Designing a minibinder against a Marinobacter AraC family regulator

The surface this binder covers is a face of beta strands, together with a short helix and nearby loops, on an AraC family transcriptional regulator from Marinobacter. The 74-residue binder meets it mainly with its first helix and first strand. Everything said here about binding comes from prediction: structures and outcomes alike are computed, not measured.

Target sequence: MLGNAHSPLRTTWTLLVLVVFLLTGRHGLAGDAQTPDGALEIERLKGEVAALSQELIELQQAAFYPADTRFFLFLSLASNDGLTPESIEIAIDGRPVVSHLYSEREKLSLQRGGAQALYTGNLSLGEHRLDITLAAQAQNDRYVRRESSLTFRKRAGETTIELQLAASPPDFEPSITLQDWQ

Starting binder: MKKLEMFLFLKKLPPGYSVIFNFRRDDGKDYLLDVAVIEEDKYLVQIEDEKGNIVHPEEEIESKKELKEFIKNL

Predicted structure:
């Protein structure tokens, strides 16, 4: 049995590669790029462009709404205590993001326990401030106005905030409660 | 509200919740989409104009795929 049989093979392999390369020439290995059939190549490229275009649309949607910074804002009535919104204005970190006047149909939906989708977007991680101006109608057709400044912490992952409107006894003052969905 | 945003909101809602969306059609008029989540993969949808006239009567949707198609065709 040869104790060191692979040393001659390593040298032989190098020489064989060089000899084969010199004998066959270089043109077959480093030759011109092929010219494919133009008609068949065009049809293949059309199919690839269509598939790539769909993939790009999906990537653009994911890039506009990345899950780690995603923020959702809902509004609901916390109880049936007679408070009905007339208008709401919301700023996030001083930037206005919502200005809305409620229609009678929207008021009816909220009174039935529906939620309003107010705002969705992306917020940087960390502390944020909501500045809310609510005009509402309370019991006995009393108009009330409430300004609130609330803070919350945006964590990684989707953050959902529900603003619950109420006017609870004994004073029936409008209140805005922030509920974070986990 | 954009159609993608509506679908993102709807994916967040647990069963027993309903939500309203404002959207505008090509006629330049505003509409309300009301969606109730009855249970996993079951929804009730209805569309009204801003005057309260029913534009699309209440319809039962029985999958997330069907819901996505409904939203795409608003």
């Amino acid at each position: 049995m040869l104790g060191n049989a692979h040393s001659p093979l390593r040298t032989t392999w190098t020489l064989l590669v060089l000899v084969v390369f010199l004998l066959t020439g270089r043109h077959g290995l480093a030759g011109d790029a092929q010219t494919p059939d133009g008609a068949l190549e065009i049809e293949r490229l059309k199919g690839e462009v269509a598939a790539l275009s769909q993939e790009l649309i999906e990537l653009q949607q994911a890039a506009f709404y990345p899950a780690d910074t995603r923020f959702f804002l809902f509004l609901s009535l916390a109880s049936n205590d007679g408070l009905t919104p007339e208008s709401i204005e919301i700023a996030i970190d001083g930037r206005p993001v919502v200005s809305h006047l409620y229609s009678e149909r929207e008021k009816l939906s909220l009174q039935r326990g529906g939620a309003q989708a107010l705002y969705t977007g992306n917020l940087s991680l960390g502390e944020h401030r909501l500045d809310i101006t609510l005009a509402a109608q309370a019991q006995n057709d009393r108009y009330v106005r409430r300004e609130s400044s609330l803070t919350f912490r945006k964590r990684a992952g989707e953050t959902t905030i529900e603003l619950q409107l109420a006017a609870s006894p004994p004073d029936f003052e409008p209140s805005i409660t922030l509920q974070d969905w986990q | 509200m954009k159609k993608l945003e509506m679908f993102l909101f709807l994916k967040k809602l647990p069963p027993g919740y309903s939500v309203i969306f404002n959207f505008r059609r090509d006629d330049g008029k505003d509409y309300l989409l009301d969606v109730a989540v009855i249970e996993e993969d079951k929804y009730l949808v209805q569309i009204e104009d801003e005057k309260g006239n029913i534009v699309h009567p209440e319809e039962e949707i029985e999958s997330k795929k069907e819901l996505k198609e409904f939203i795409k065709n608003l």

All substitutions are in the binder. Each mutant is built on and compared with the parent sequence, meaning the best design so far.

1. What happens with F9→W in the first helix and E48→I in the third strand? Result: the pair is computed to be unfavorable. W9 still lies against target F72, F74 and A117, adds L73 and hydrogen-bonds to T120, but loses Y119. I48 touches target R105 without the glutamate's salt bridge. Binder L13 also leaves target F74 and W181, perhaps displaced by the larger ring, though neither substitution is tested alone.

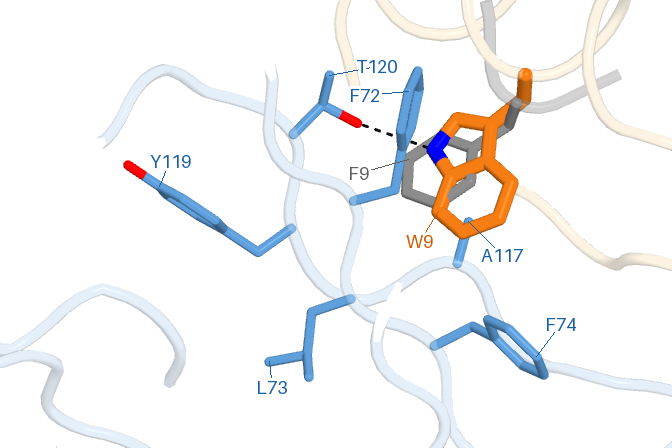
F9→W near target F72, F74 and T120, with the old binder laid onto the new pose; in close-ups the old side chain is gray, the new one orange and target residues blue. Only one of the repeated predictions is pictured each time, with dashes for its possible hydrogen bonds; the text follows the consensus of the predictions, so the two can differ.

2. How do S18→R and I20→F, both in the first strand, fare? Result: predicted binding is improved. The binder settles differently but keeps the backbone hydrogen bonds that pair this strand with target A115 and A117. F20 retains the isoleucine's contacts with target E106, S109 and Q116 and adds L110 and A115. The ring plausibly fills the space between target helix and strand better, although R18 may contribute. Both substitutions enter the parent sequence.

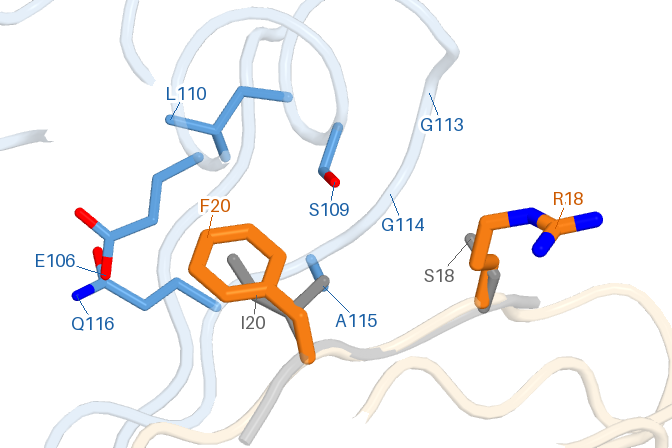
I20→F and S18→R beside target E106, S109, L110, A115 and Q116.

3. What does D34→F do in the second strand? Result: the modelled interface improves. A salt bridge to target R105 gives way to a ring resting against that arginine, and the binder repositions. Arginine's long chain and flat charged tip suit aromatic partners, which may be worth more here than an exposed charge pair. F34 is carried forward.

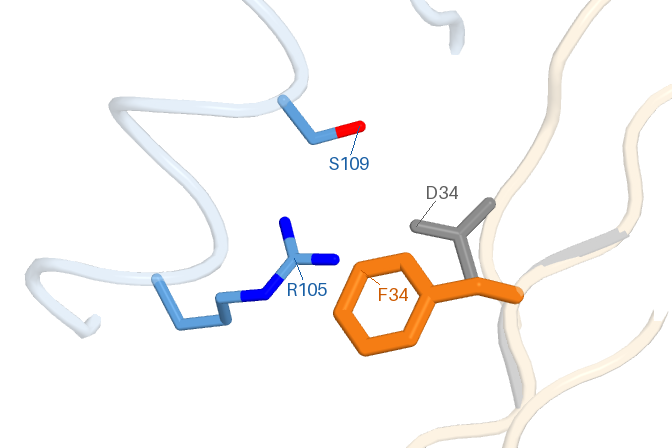
D34→F near target R105 and S109, with the old binder overlaid on the new pose.

4. And F21→Q, in the first strand? Result: this substitution is expected to hurt. Q21 touches target A117 just as the phenylalanine does, but binder V19 loses A117 and binder L13 loses target F74. A polar, flexible side chain probably gives less support to this hydrophobic cluster.

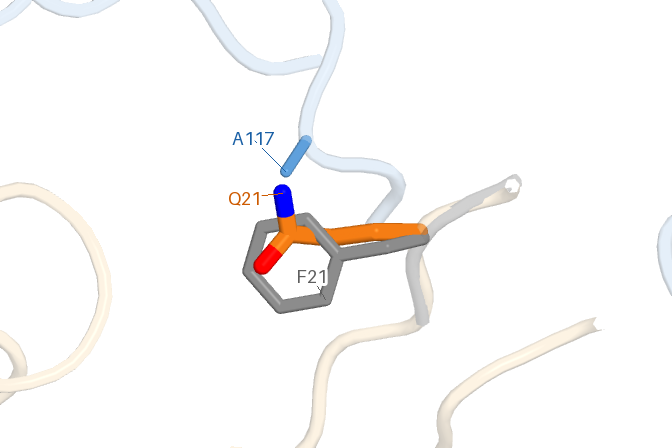
F21→Q next to target A117, with the old binder overlaid on the new pose.

5. Does M1→I, at the binder's N-terminus, make a difference? Result: predicted binding is essentially unchanged. Methionine rests on target A117, whereas isoleucine only grazes A117, L118 and Y119. Binder L4 and E5 pick up contact with target Y65, and binder P14 with W181, which may compensate. The parent sequence keeps M1.

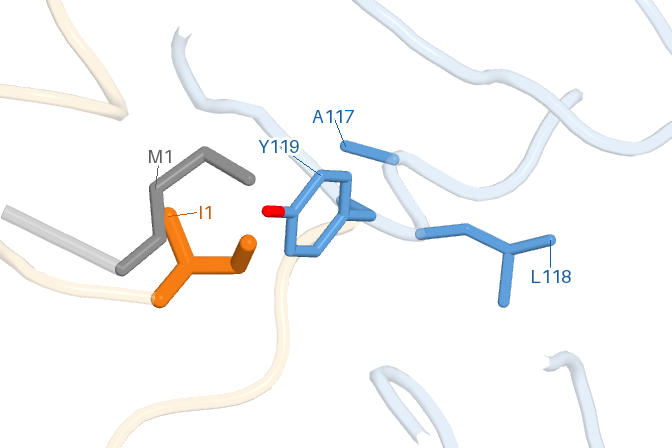
M1→I near target A117, L118 and Y119.

6. What follows from E48→Y in the third strand? Result: the modelled interface is about as good as before. Tyrosine gives up the salt bridge to target R105 but stays against that side chain, while binder F34 gains target S109. The charge pair seems dispensable, at least when a ring replaces it. E48 stays.

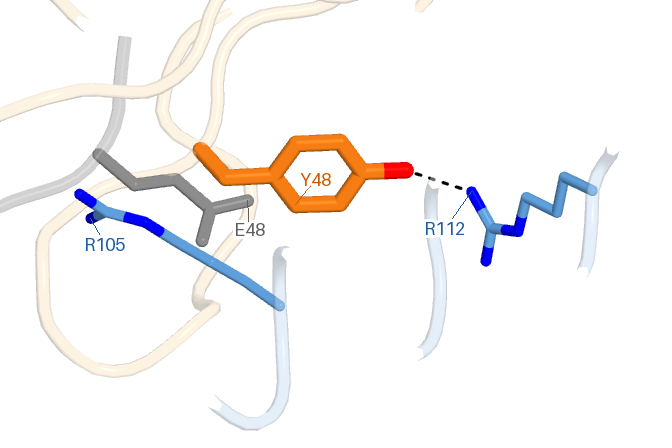
E48→Y with target R105 and R112.

7. What is the effect of F20→T in the first strand? Result: predicted binding is sharply reduced. The backbone hydrogen bonds to target A115 and A117 survive, but the packing against target E106, S109, L110, A115 and Q116 disappears, and binder L13 loses target F74. Threonine suits a strand yet appears too small for this space. As a single substitution, it shows how much the prediction depends on this side chain.

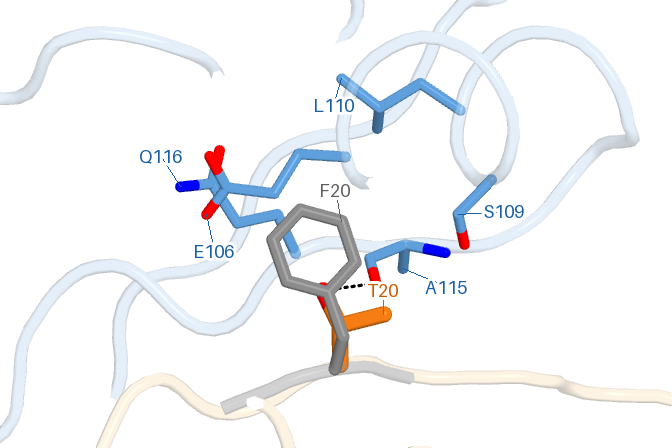
F20→T among target E106, S109, L110, A115 and Q116.

8. Suppose we combine E5→S in the first helix with R18→F in the first strand? Result: the combination is computed to be unfavorable. S5 keeps its contact with target T120. F18 leans on target G114 but cannot make the arginine's hydrogen bond to the backbone of target R112. The binder moves, its L13 leaving target F74 and its V19 leaving A117. The lost hydrogen bond is a plausible cause, but is not isolated.

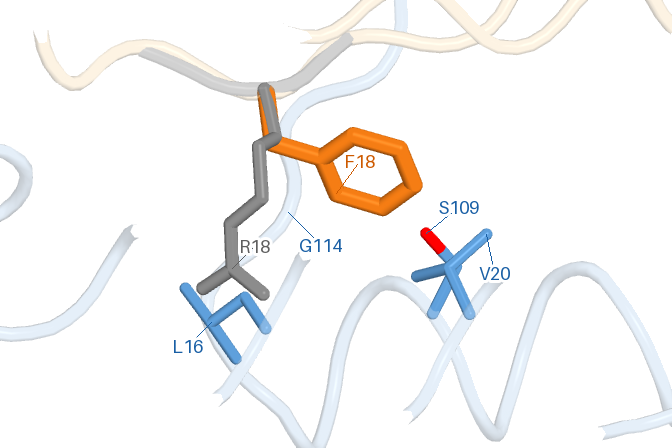
R18→F near target S109 and G114, with the old binder overlaid on the new pose.

9. What about K2→L near the N-terminus with F20→D in the first strand? Result: the modelled interface deteriorates badly. K2 only skims target Q61 and Y65, and leucine makes no lasting contact. D20 hydrogen-bonds to target S109 but loses the ring's packing and the backbone bond to A117, and binder F34 leaves target R105 as the binder shifts. Position 20 is the likelier cause, particularly as it brings a negative charge near target E106.

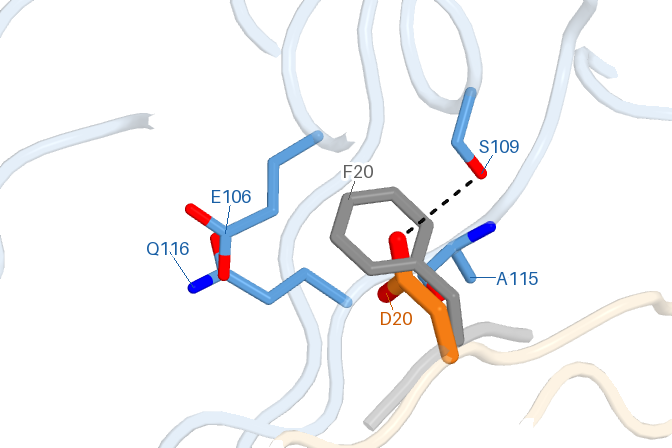
F20→D near target E106, S109, A115 and Q116, with the old binder overlaid on the new pose.

10. How does K12→D in the first helix do alongside F20→T? Result: this mutant is expected to hurt binding greatly. D12 loses the lysine's contact with target F72 and its salt bridge to E158. In a shifted arrangement, T20 finds a hydrogen bond to target S109, which apparently cannot replace the ring. F20→T alone is already predicted to be very costly, so we cannot say what D12 adds.

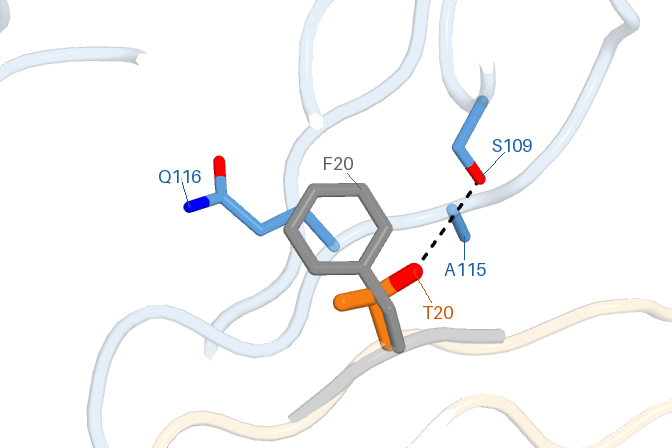
F20→T beside target S109, A115 and Q116, with the old binder overlaid on the new pose.

11. What comes of K2→W near the N-terminus and L32→M in the second strand? Result: predicted binding is greatly reduced. W2 has no persistent target partner, and M32 touches target R105 and E106 just as leucine does. The binder nevertheless moves, its M1 and V19 losing target A117 and its L13 losing F74. Contacts at the substituted positions do not explain so large an effect.

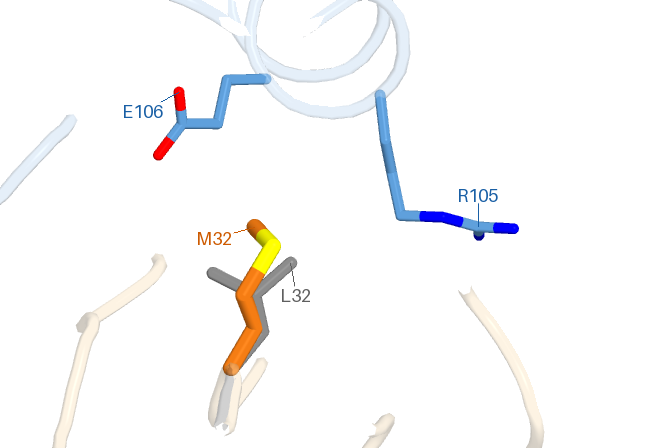
L32→M against target R105 and E106, with the old binder overlaid on the new pose.

12. Next, what of N22→Y in the first strand and E69→W in the second helix? Result: together they are computed to be unfavorable. Y22 trades the asparagine's hydrogen bond to target E106 for contact with H100. Position 69 stays clear of the target with either residue. A short polar partner may suit E106 better, though an effect of W69 on the binder's own fold cannot be excluded.

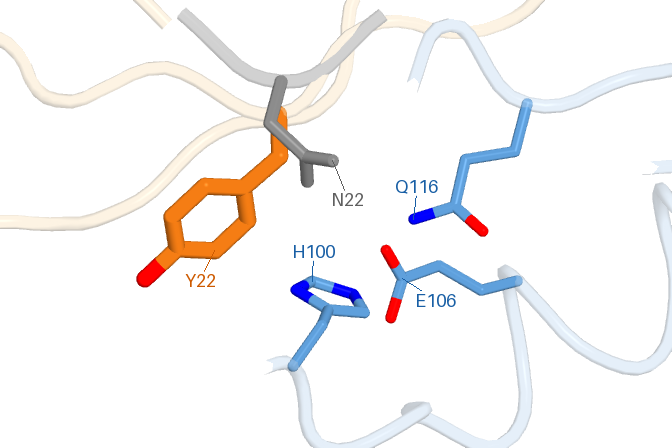
N22→Y near target H100, E106 and Q116.

13. What do L4→I and F9→S do in the first helix? Result: they are expected to help. L4 only brushes target E58 and A62, and I4 makes no regular contact. S9 gives up target F74, A117 and Y119, keeps F72 and hydrogen-bonds to T120. Meanwhile binder K12 gains target E158, P14 gains W181 and Y17 gains A115. A small residue at 9 may let its neighbors seat better, consistent with the predicted loss in the W9 mutant, but the credit cannot be divided. Both join the parent sequence.

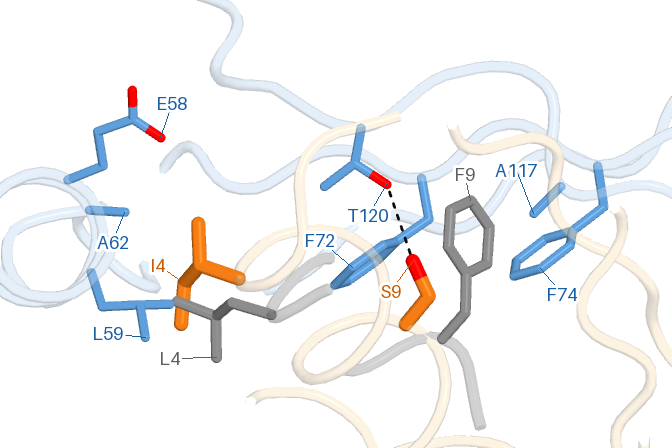
F9→S and L4→I, with target E58, A62, F72, F74, A117 and T120.

14. How do E5→S in the first helix and E50→L in a loop compare with the parent sequence? Result: predicted binding is about the same. S5 stays against target T120 but loses Y65, hydrogen bond included, and binder S9 loses its bond to T120. Position 50 remains at the fringe of target S103 and R105. These hydrogen bonds seem to matter little, which hints that R18→F is the costlier half of mutant 8. Neither substitution is kept.

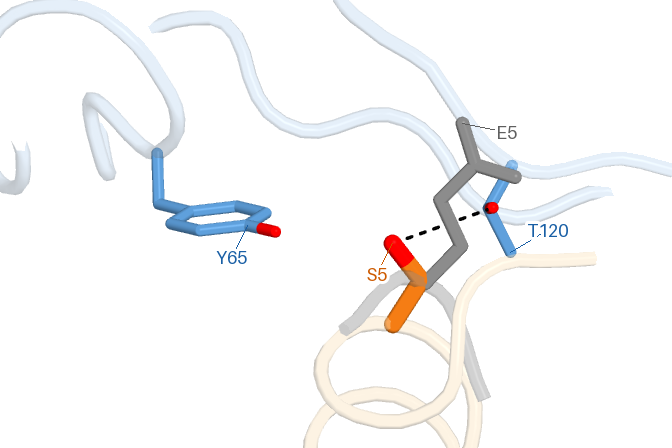
E5→S beside target Y65 and T120.

15. What if K12→A is made alone, in the first helix? Result: the change is computed to be roughly neutral. Alanine still touches target F72 but cannot reach E158, while binder L8 gains target Q61. The lysine's length and charge appear unnecessary in this parent sequence, which remains as it is.

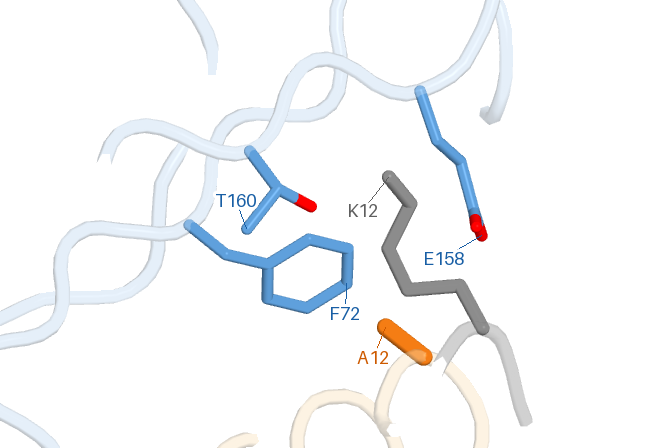
K12→A near target F72, E158 and T160.

16. What happens with L8→P in the first helix and E48→R in the third strand? Result: the modelled interface deteriorates severely. P8 keeps target F72 but loses Y65 and R70, and proline tends to disrupt a helix. R48 replaces the salt bridge to target R105 with two positive charges side by side. The binder shifts, and its P14 leaves target W181. Either substitution could be responsible, or both.

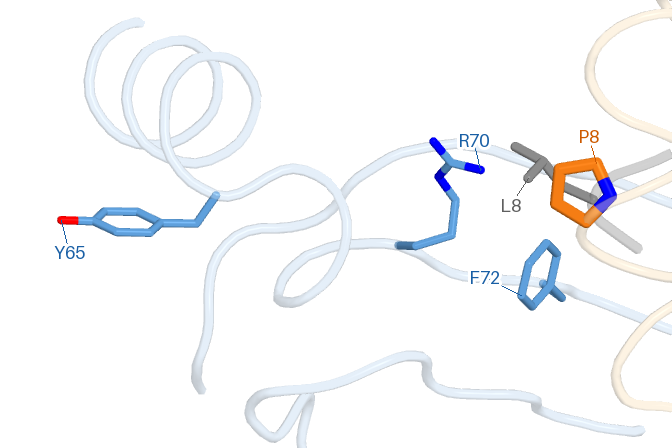
L8→P near target Y65, R70 and F72.

17. How does Y17→L in the first strand fare with F34→Y in the second? Result: predicted binding is reduced. L17 holds target W181 but loses A115, while Y34 leaves target R105 and hydrogen-bonds to S109. The binder rearranges, its F7 meeting target F72 and F74 as its M1 loses A117 and Y119. The new contacts apparently do not repay the lost ones, and the two substitutions' shares are unknown.

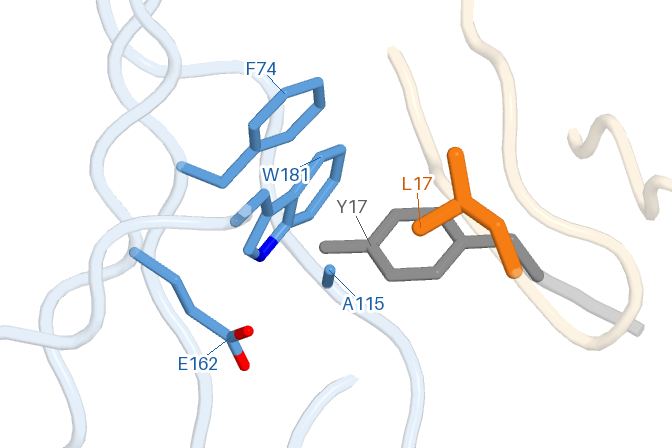
Y17→L near target F74, A115 and W181, with the old binder overlaid on the new pose.

The best design is mutant 13, which carries L4→I, F9→S, S18→R, I20→F and D34→F. Its interface is modelled with confidence, and its predicted binding is far better than that of the starting binder.

Final binder: MKKIEMFLSLKKLPPGYRVFFNFRRDDGKDYLLFVAVIEEDKYLVQIEDEKGNIVHPEEEIESKKELKEFIKNL

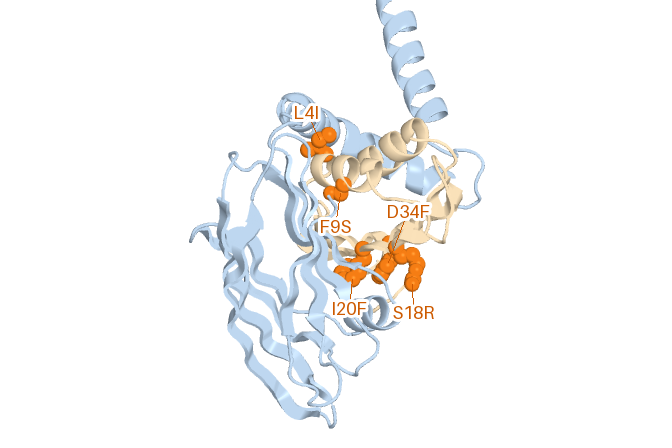
The whole final complex, with the target pale blue, the binder pale orange and side chains that differ from the start as orange spheres.

What does this target want from a binder? The predictions favor a strand whose backbone pairs with target A115 and A117, with phenylalanine at binder position 20 reaching E106, S109 and L110. They also favor phenylalanine at binder 21 by target A117, and at 34 against target R105. Binder V19 and L13 supply hydrophobic cover for target F74, and L13 loses that contact in many unfavorable mutants. On weaker evidence from paired substitutions, the predictions favor serine at 9, arginine at 18, asparagine at 22, leucine at 8 and 32, and tyrosine at 17. Binder positions 1, 5, 12 and 50 tolerate some change, and 48 accepts tyrosine.

The predictions argue most clearly against a small polar or acidic residue at binder position 20, and against glutamine at 21. Proline in the first helix, a positive charge facing target R105 and tryptophan at binder 2 or 9 are also suspect, although each is seen only alongside another substitution.